Designing a minibinder against a Sphingomonas DUF4440 protein

How do you cover a surface where greasy side chains sit right beside charged ones? That is the problem at this site on a DUF4440 domain-containing protein from an unclassified Sphingomonas. Much of the site is strand, mixing leucines and aromatics with lysines and arginines, and burying a charge without a partner is generally costly.

Target sequence: MAKAPEAATPGKKILGDEPASSPSAIAAKETVDRYFSFIRAGDYDKAYVLWGDRGGDTRGTLKTFSDGFKIYSVFEPVTGEPTAIKMTDGKQYILVTATIDVKNRKKGTTAHREGVVMLRRSADPTETDPEKKEWRIWGVDIRVKN

Starting binder, 85 residues: MTLQEAADIALEVMILLDKIEDILDATNGLAEDSPEVLALEKEAEKLFREVLSYFIGPKEAKKYKFSVKSIMDIFKGFFNPDDLQ

Here is the predicted structure of the unmutated complex.
Amino acid sequence: MAKAPEAATPGKKILGDEPASSPSAIAAKETVDRYFSFIRAGDYDKAYVLWGDRGGDTRGTLKTFSDGFKIYSVFEPVTGEPTAIKMTDGKQYILVTATIDVKNRKKGTTAHREGVVMLRRSADPTETDPEKKEWRIWGVDIRVKN
Amino acid sequence: MTLQEAADIALEVMILLDKIEDILDATNGLAEDSPEVLALEKEAEKLFREVLSYFIGPKEAKKYKFSVKSIMDIFKGFFNPDDLQ
Repeated sequence: MAKAPEAATPGKKILGDEPASSPSAIAAKETVDRYFSFIRAGDYDKAYVLWGDRGGDTRGTLKTFSDGFKIYSVFEPVTGEPTAIKMTDGKQYILVTATIDVKNRKKGTTAHREGVVMLRRSADPTETDPEKKEWRIWGVDIRVKN
Repeated sequence: MTLQEAADIALEVMILLDKIEDILDATNGLAEDSPEVLALEKEAEKLFREVLSYFIGPKEAKKYKFSVKSIMDIFKGFFNPDDLQ
């Protein structure tokens, strides 16, 4: 019967599937919380590099990324709960739910959005880039509810 | 369905899409009709049909034929940070 992996000997970690309650899953939730906090603060360069490939996973520039958020006069995110961590093919994956209340600055319209932030990290023991071992965002799907 | 229940399903879908991207990246620099590319394309099509079946069901998903290019075009449309706009 498949089991959740157990922590290895002191000084070494063996990464695998982990429950949503694990410290690693909580760390992913904290990454999303920091991401939203940077956006609220207008620290868009710091939010940008929480995406993988040092922001390249946004598939845009810092300018196009930041311009997308500047249309809002209200941006009120609430970080939700993580899923379990799934490990496969040398990577760990997790989603973190979130809601965002927004108001468009020019139109004055409001919306309540729900969805997920998608994170992954390398679990490959041969990986040498420490950035790739951190939780990094590779997708966001947070849509208007209704 | 709750947001958390949707997230659990979405996790499986997102993993399949990342695998498809890895498979398609592995075709870079290979001859289009080589046995290696044809095998990789067949694997990618299988995974994408599994993704599609989450949205429209396995019966409808069987009706579609895919190429590497069409899979890449569809994949590029799923993960856009501009979803917040």

All structures and binding outcomes here come from computer prediction, and none has been measured in an assay. Substitutions are always in the binder, and each variant is compared with its parent, the best design up to that point.

1. p.Leu11Arg changes a first-helix leucine that rests against target Lys86, Tyr93, Ile94 and Leu95. Predicted binding, given this substitution, drops sharply. The variant has no reliable placement on the target. My inference is that a positive charge fits badly in a largely nonpolar patch with a lysine beside it.

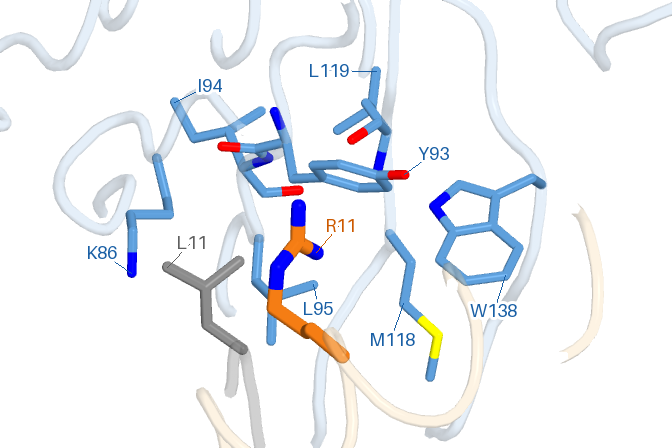
p.Leu11Arg overlaid on the parent's pose near target Lys86, Tyr93 and Leu95, with the old side chain gray, the new one orange and target residues blue. These views use one predicted model apiece and draw its polar contacts as dashes; some don't hold up in repeat predictions, and the text doesn't count them.

2. p.Leu11Met/p.Phe79Asp/p.Gln85Leu changes the same leucine and two loop residues: Phe79 grazes target Arg59, Trp138 and Gly139, and Gln85 grazes target Gly68. What this variant does to predicted binding is reduce it. Its position on the target is uncertain. Methionine may fit less snugly than leucine, but any of the three substitutions could be responsible.

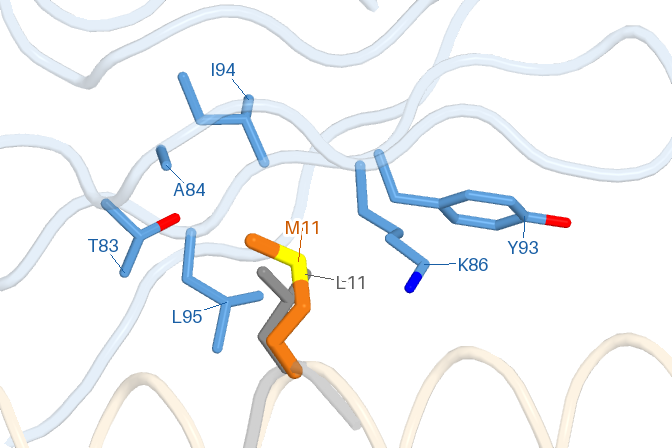
p.Leu11Met beside target Lys86, Tyr93, Ile94 and Leu95.

3. p.Asp83Glu lengthens a loop acid in faint contact with target Arg113 and Asp141. The way I see it, this is a non-event for modelled binding. Glu83 makes a backbone hydrogen bond with target Arg113, but the charge is unchanged and the extra reach apparently buys little.

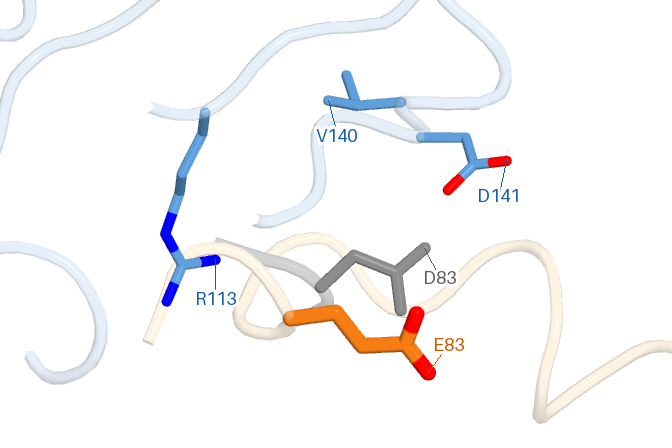
p.Asp83Glu near target Arg113, Val140 and Asp141.

4. p.Ala10Val/p.Met14Asn/p.Lys19Gln falls entirely in the first helix. Met14 lies against target Met118 and Trp138, while Ala10 brushes target Leu95 and Lys19 brushes target Thr88 and Asp89. It would seem that the trio leaves predicted affinity much lower. No dependable pose emerges. I suspect the short, polar asparagine, which cannot replace methionine's greasy surface, though this variant does not isolate it.

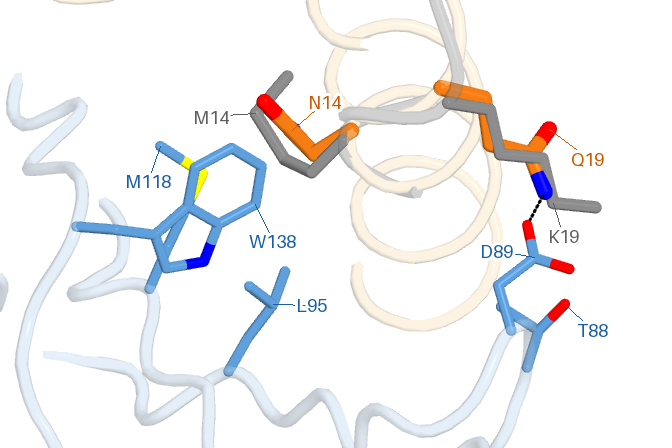
p.Met14Asn and p.Lys19Gln with target Thr88, Asp89, Met118 and Trp138.

5. p.Glu12Ala replaces a first-helix glutamate that forms a salt bridge with target Lys86. Computed binding falls steeply, and the binder's placement becomes unreliable. Alanine offers the lysine no countercharge, so the ion pair plausibly helps locate this helix in the starting design.

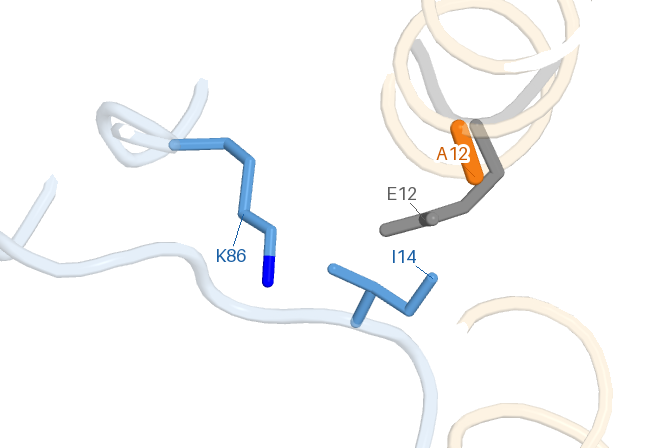
p.Glu12Ala near target Ile14 and Lys86.

6. p.Leu84Phe enlarges a residue in the terminal loop that leans on target Arg113. What it does to predicted binding is essentially nothing. Phe84 nestles against target Phe69, Ile100 and Val140, and both it and binder Gln85 make backbone hydrogen bonds with target Tyr72. Perhaps a mobile tail simply trades one resting place for another.

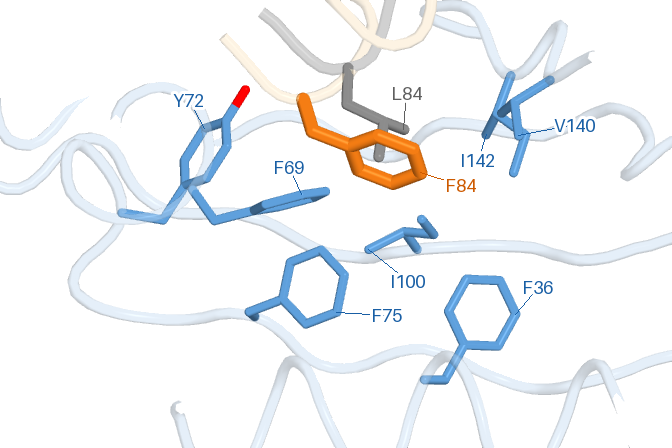
p.Leu84Phe among target Phe69, Tyr72, Ile100 and Val140.

7. p.Pro81Trp replaces a loop proline with no lasting target contact. As I read the prediction, this is neither a gain nor a loss for binding. The tryptophan only skims target Thr58, Arg59, Trp138 and Val140, probably burying too little of its ring to matter.

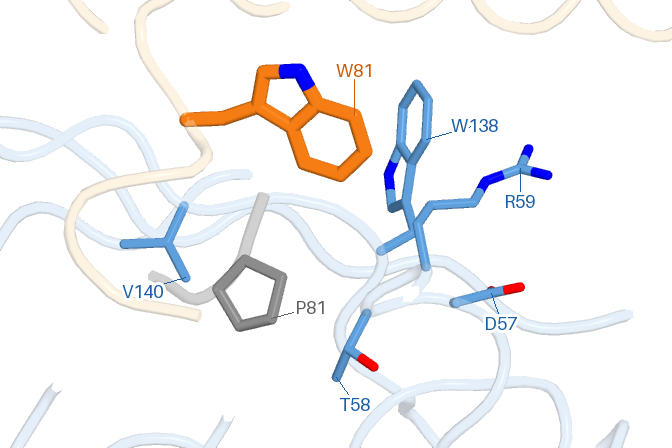
p.Pro81Trp near target Thr58, Arg59, Trp138 and Val140, with the old binder overlaid on the new pose.

8. p.Glu12Leu returns to the glutamate paired with target Lys86. It would seem that leucine leaves expected affinity lower. The pose is again uncertain, though the loss is smaller than with alanine. Both substitutions remove the charge, and leucine may compensate partly by covering the lysine's hydrocarbon stem.

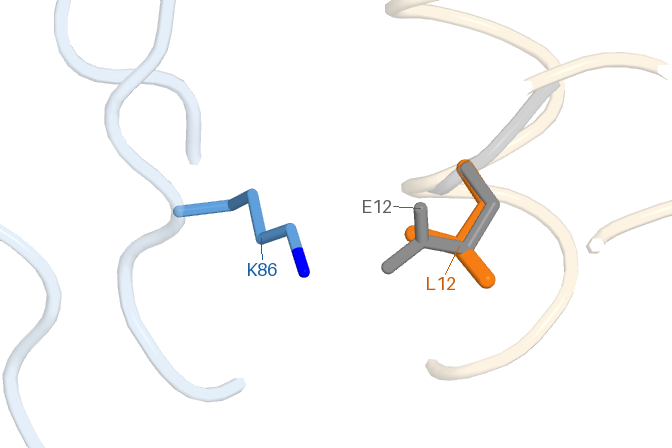
p.Glu12Leu beside target Lys86.

9. p.Leu3Thr alters the start of the first helix, where leucine sits against target Thr97 and Gly115. Modelled binding drops a long way, leaving no trustworthy pose. Glycine exposes a flat piece of strand that leucine can cover, and threonine is probably too short and polar for the job.

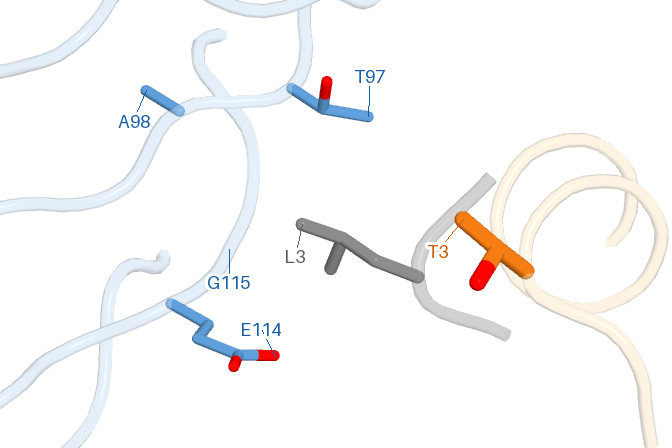
p.Leu3Thr overlaid on the parent's pose near target Thr97 and Gly115.

10. p.Ala7Val/p.Ile15Arg/p.Asn80Asp combines two first-helix substitutions with one in a loop. Ile15 contacts target Lys86 and Tyr93, Ala7 lightly meets target Thr83, Leu95, Thr97 and Val116, and Asn80 grazes target Val140. What this variant does to computed binding is reduce it severely. It cannot be placed with confidence. Arginine beside the target lysine could repel, and valine could crowd the strands, but their effects are not separable here.

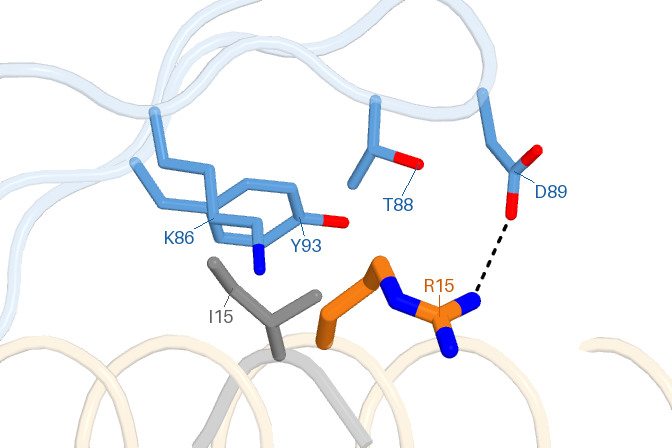
p.Ile15Arg near target Lys86, Thr88, Asp89 and Tyr93.

11. p.Leu84Asn makes the tail leucine next to target Arg113 small and polar. The way I see it, predicted binding hardly notices. Asn84 makes a backbone hydrogen bond with target Tyr72, as Phe84 does. With such different side chains faring alike, this position seems to contribute little, and the starting design is still the parent.

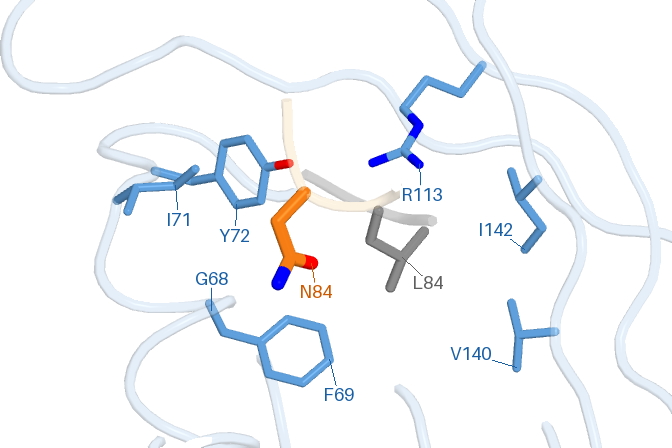
p.Leu84Asn near target Phe69, Tyr72 and Arg113.

12. p.Leu52Asp/p.Phe66Met/p.Lys76Arg changes Leu52 in the second helix and Phe66 in a loop, neither in steady contact with the target, plus Lys76 in the fourth helix, which grazes target Arg59. It would seem that the combination leaves predicted affinity higher, and it becomes the parent. The pose shifts, Asp52 and Met66 have no stable contacts, and Arg76 sits near the like-charged target Arg59. These contacts do not explain the gain, and no single substitution can claim it.

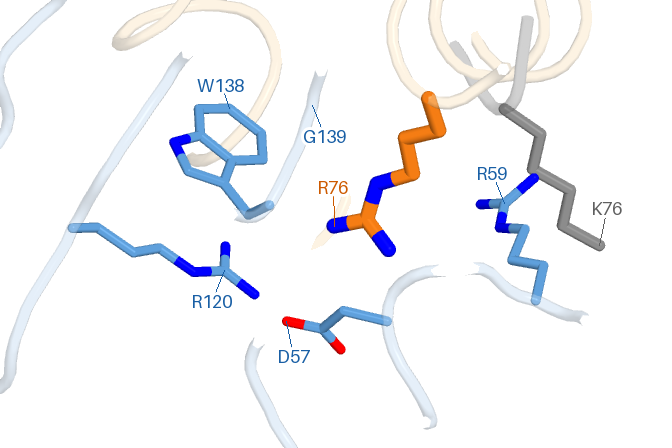
p.Lys76Arg near target Asp57, Arg59 and Trp138, with the old binder overlaid on the new pose.

13. p.Phe79Glu replaces a loop phenylalanine that now just brushes target Phe69. Predicted binding stays level, so the parent is kept. Glu79 has no persistent target contact, and presumably the ring has little to give up.

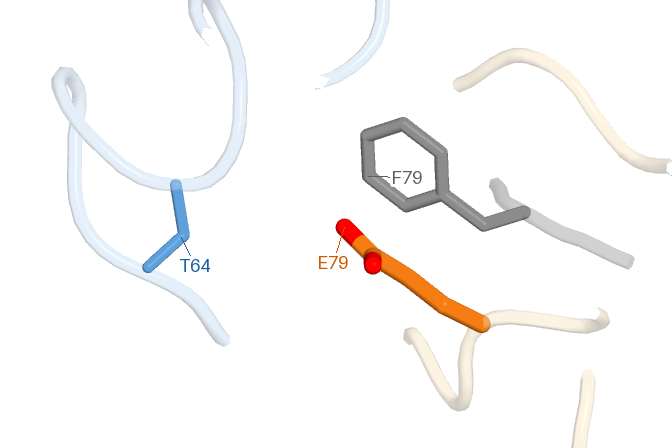
p.Phe79Glu near target Thr64, with the old binder overlaid on the new pose.

14. p.Leu84Val shortens the tail leucine, which has no steady target contact in this parent. What it does to modelled binding is next to nothing, and it is not kept. Val84 skims target Arg113, Asp141 and Ile142, consistent with a position that tolerates varied side chains.

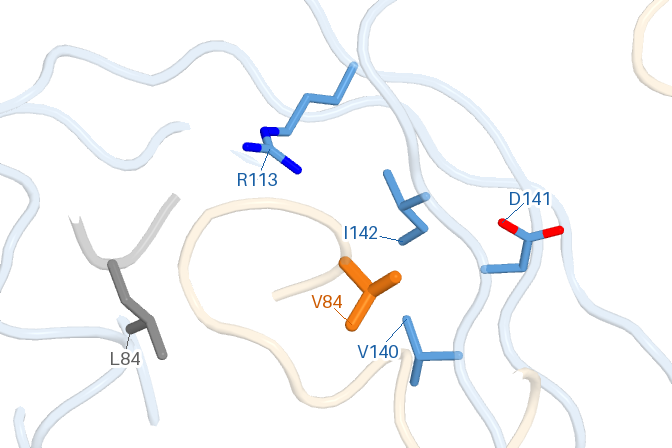
p.Leu84Val near target Arg113, Asp141 and Ile142, with the old binder overlaid on the new pose.

15. p.Tyr64Arg replaces a loop tyrosine that makes no regular contact with the target. The way I see it, this is a large gain for predicted binding, and it is carried forward. Arg64 lies near target Arg143, a like-charge pairing that cannot itself explain the result. However, binder Asp52 now forms a salt bridge with that target arginine, while binder Tyr54 hydrogen-bonds to target Glu114 and rests on target Lys145. Binder Gln4, Glu12 and Lys19 lose their contacts with target Pro82, Lys86 and Thr88, respectively. I infer an indirect benefit from bringing the second helix onto the target.

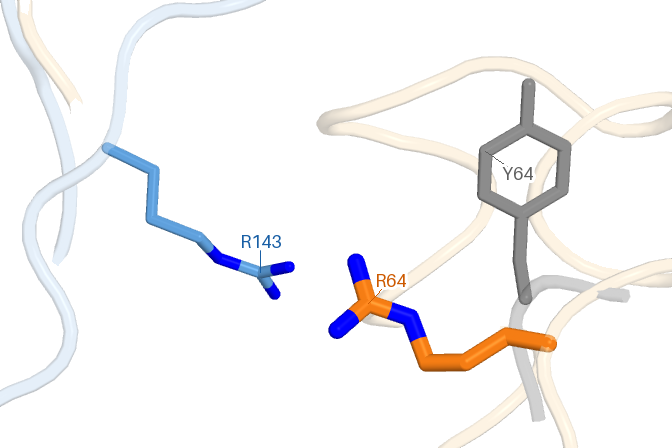
p.Tyr64Arg near target Arg143, with the old binder overlaid on the new pose.

16. p.Phe78Gln changes another loop aromatic without a steady target contact. It would seem that glutamine leaves computed affinity higher, making this the new parent. Gln78 settles against target Trp51 and Phe65. Binder Met14 gains contact with target Tyr93, Leu119 and Arg120, while binder Asp18 stops resting on target Trp138. The slimmer side chain may fit where the ring does not, letting the first helix seat more closely.

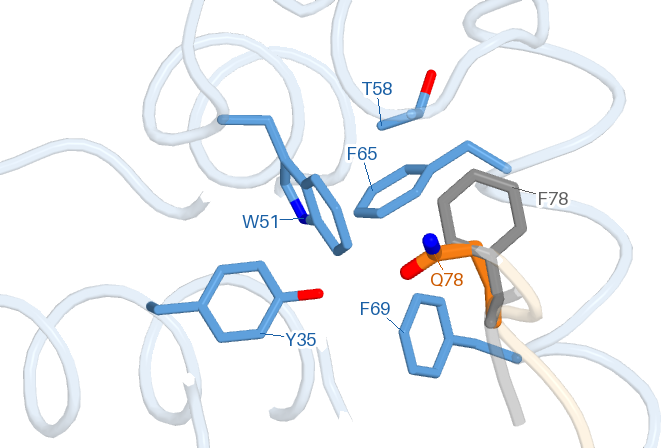
p.Phe78Gln near target Tyr35, Trp51 and Phe65.

17. p.Gln4Leu/p.Gln78Lys/p.Asp83Glu changes three interface residues. In this parent, first-helix Gln4 again hydrogen-bonds to the backbone of target Pro82. In the loop, Gln78 lies against target Trp51 and Phe65, and Asp83 has a hydrogen bond to target Tyr72 and a salt bridge to target Arg113. Predicted binding drops heavily, and the parent stays. The pose shifts: Leu4 rests on target Glu81 and Thr83, Lys78 and Glu83 disengage, and binder Met14 loses its recent gains. New contacts from binder Leu11 to target Lys86 and binder Asp18 to target Trp138 apparently fail to compensate. The blame cannot be divided, and p.Asp83Glu being neutral in the starting design does not clear it here.

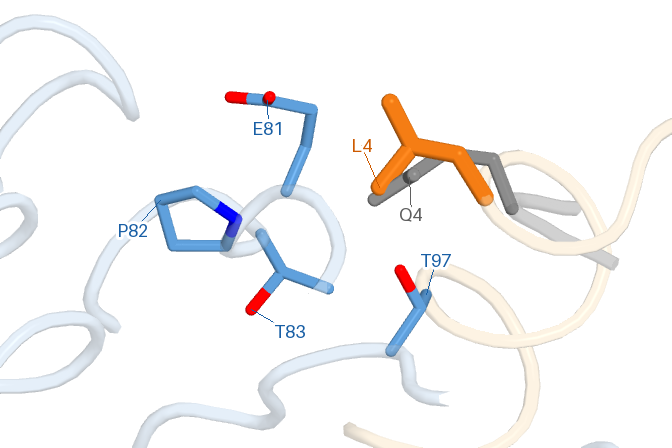
p.Gln4Leu near target Glu81, Pro82 and Thr83.

The best design overall is variant 16, carrying p.Leu52Asp/p.Tyr64Arg/p.Phe66Met/p.Lys76Arg/p.Phe78Gln. It is predicted to bind far better than the start, with a confidently modelled interface.

Final binder: MTLQEAADIALEVMILLDKIEDILDATNGLAEDSPEVLALEKEAEKLFREVDSYFIGPKEAKKRKMSVKSIMDIFRGQFNPDDLQ

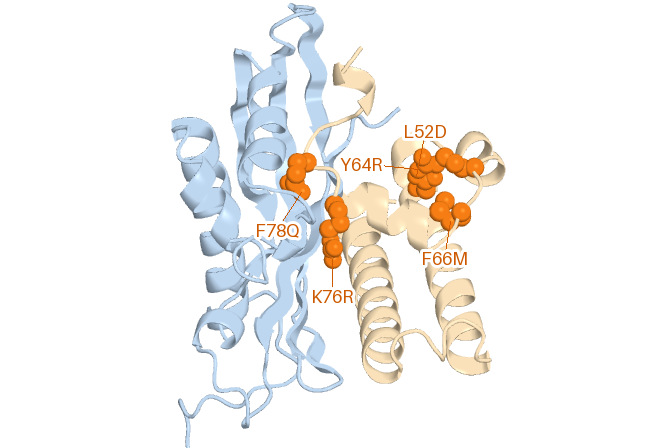
The final complex, with the target pale blue, the binder pale orange and side chains that differ from the start as orange spheres.

So what does this target want? The predictions favor a first helix with a nonpolar face: binder Leu3 over target Thr97 and Gly115, Leu11 and Ile15 around target Tyr93, and Met14 and Leu17 against target Trp138. Acids border that face, with binder Glu12 paired to target Lys86, Asp18 to target Lys91 and Arg120, Glu21 to target Arg59, and Asp22 to target Lys91. Of these positions, only 3, 11 and 12 are tested singly.

The predictions also favor engaging more than that helix. In the final model, binder Asp52 pairs with target Arg143, binder Tyr54 and Phe55 lie against target Glu114, and binder Met72 and Phe75 cover target Trp138. Arginine at binder position 64 seems to help indirectly, and glutamine at 78 suits target Trp51 and Phe65.

What the predictions discourage is putting polar or positive side chains on the first helix's nonpolar face, removing the acid at binder position 12, or changing binder Gln4, Gln78 and Asp83 together. The substitutions tried singly at binder positions 79, 81 and 84 offer little, even when they add contacts.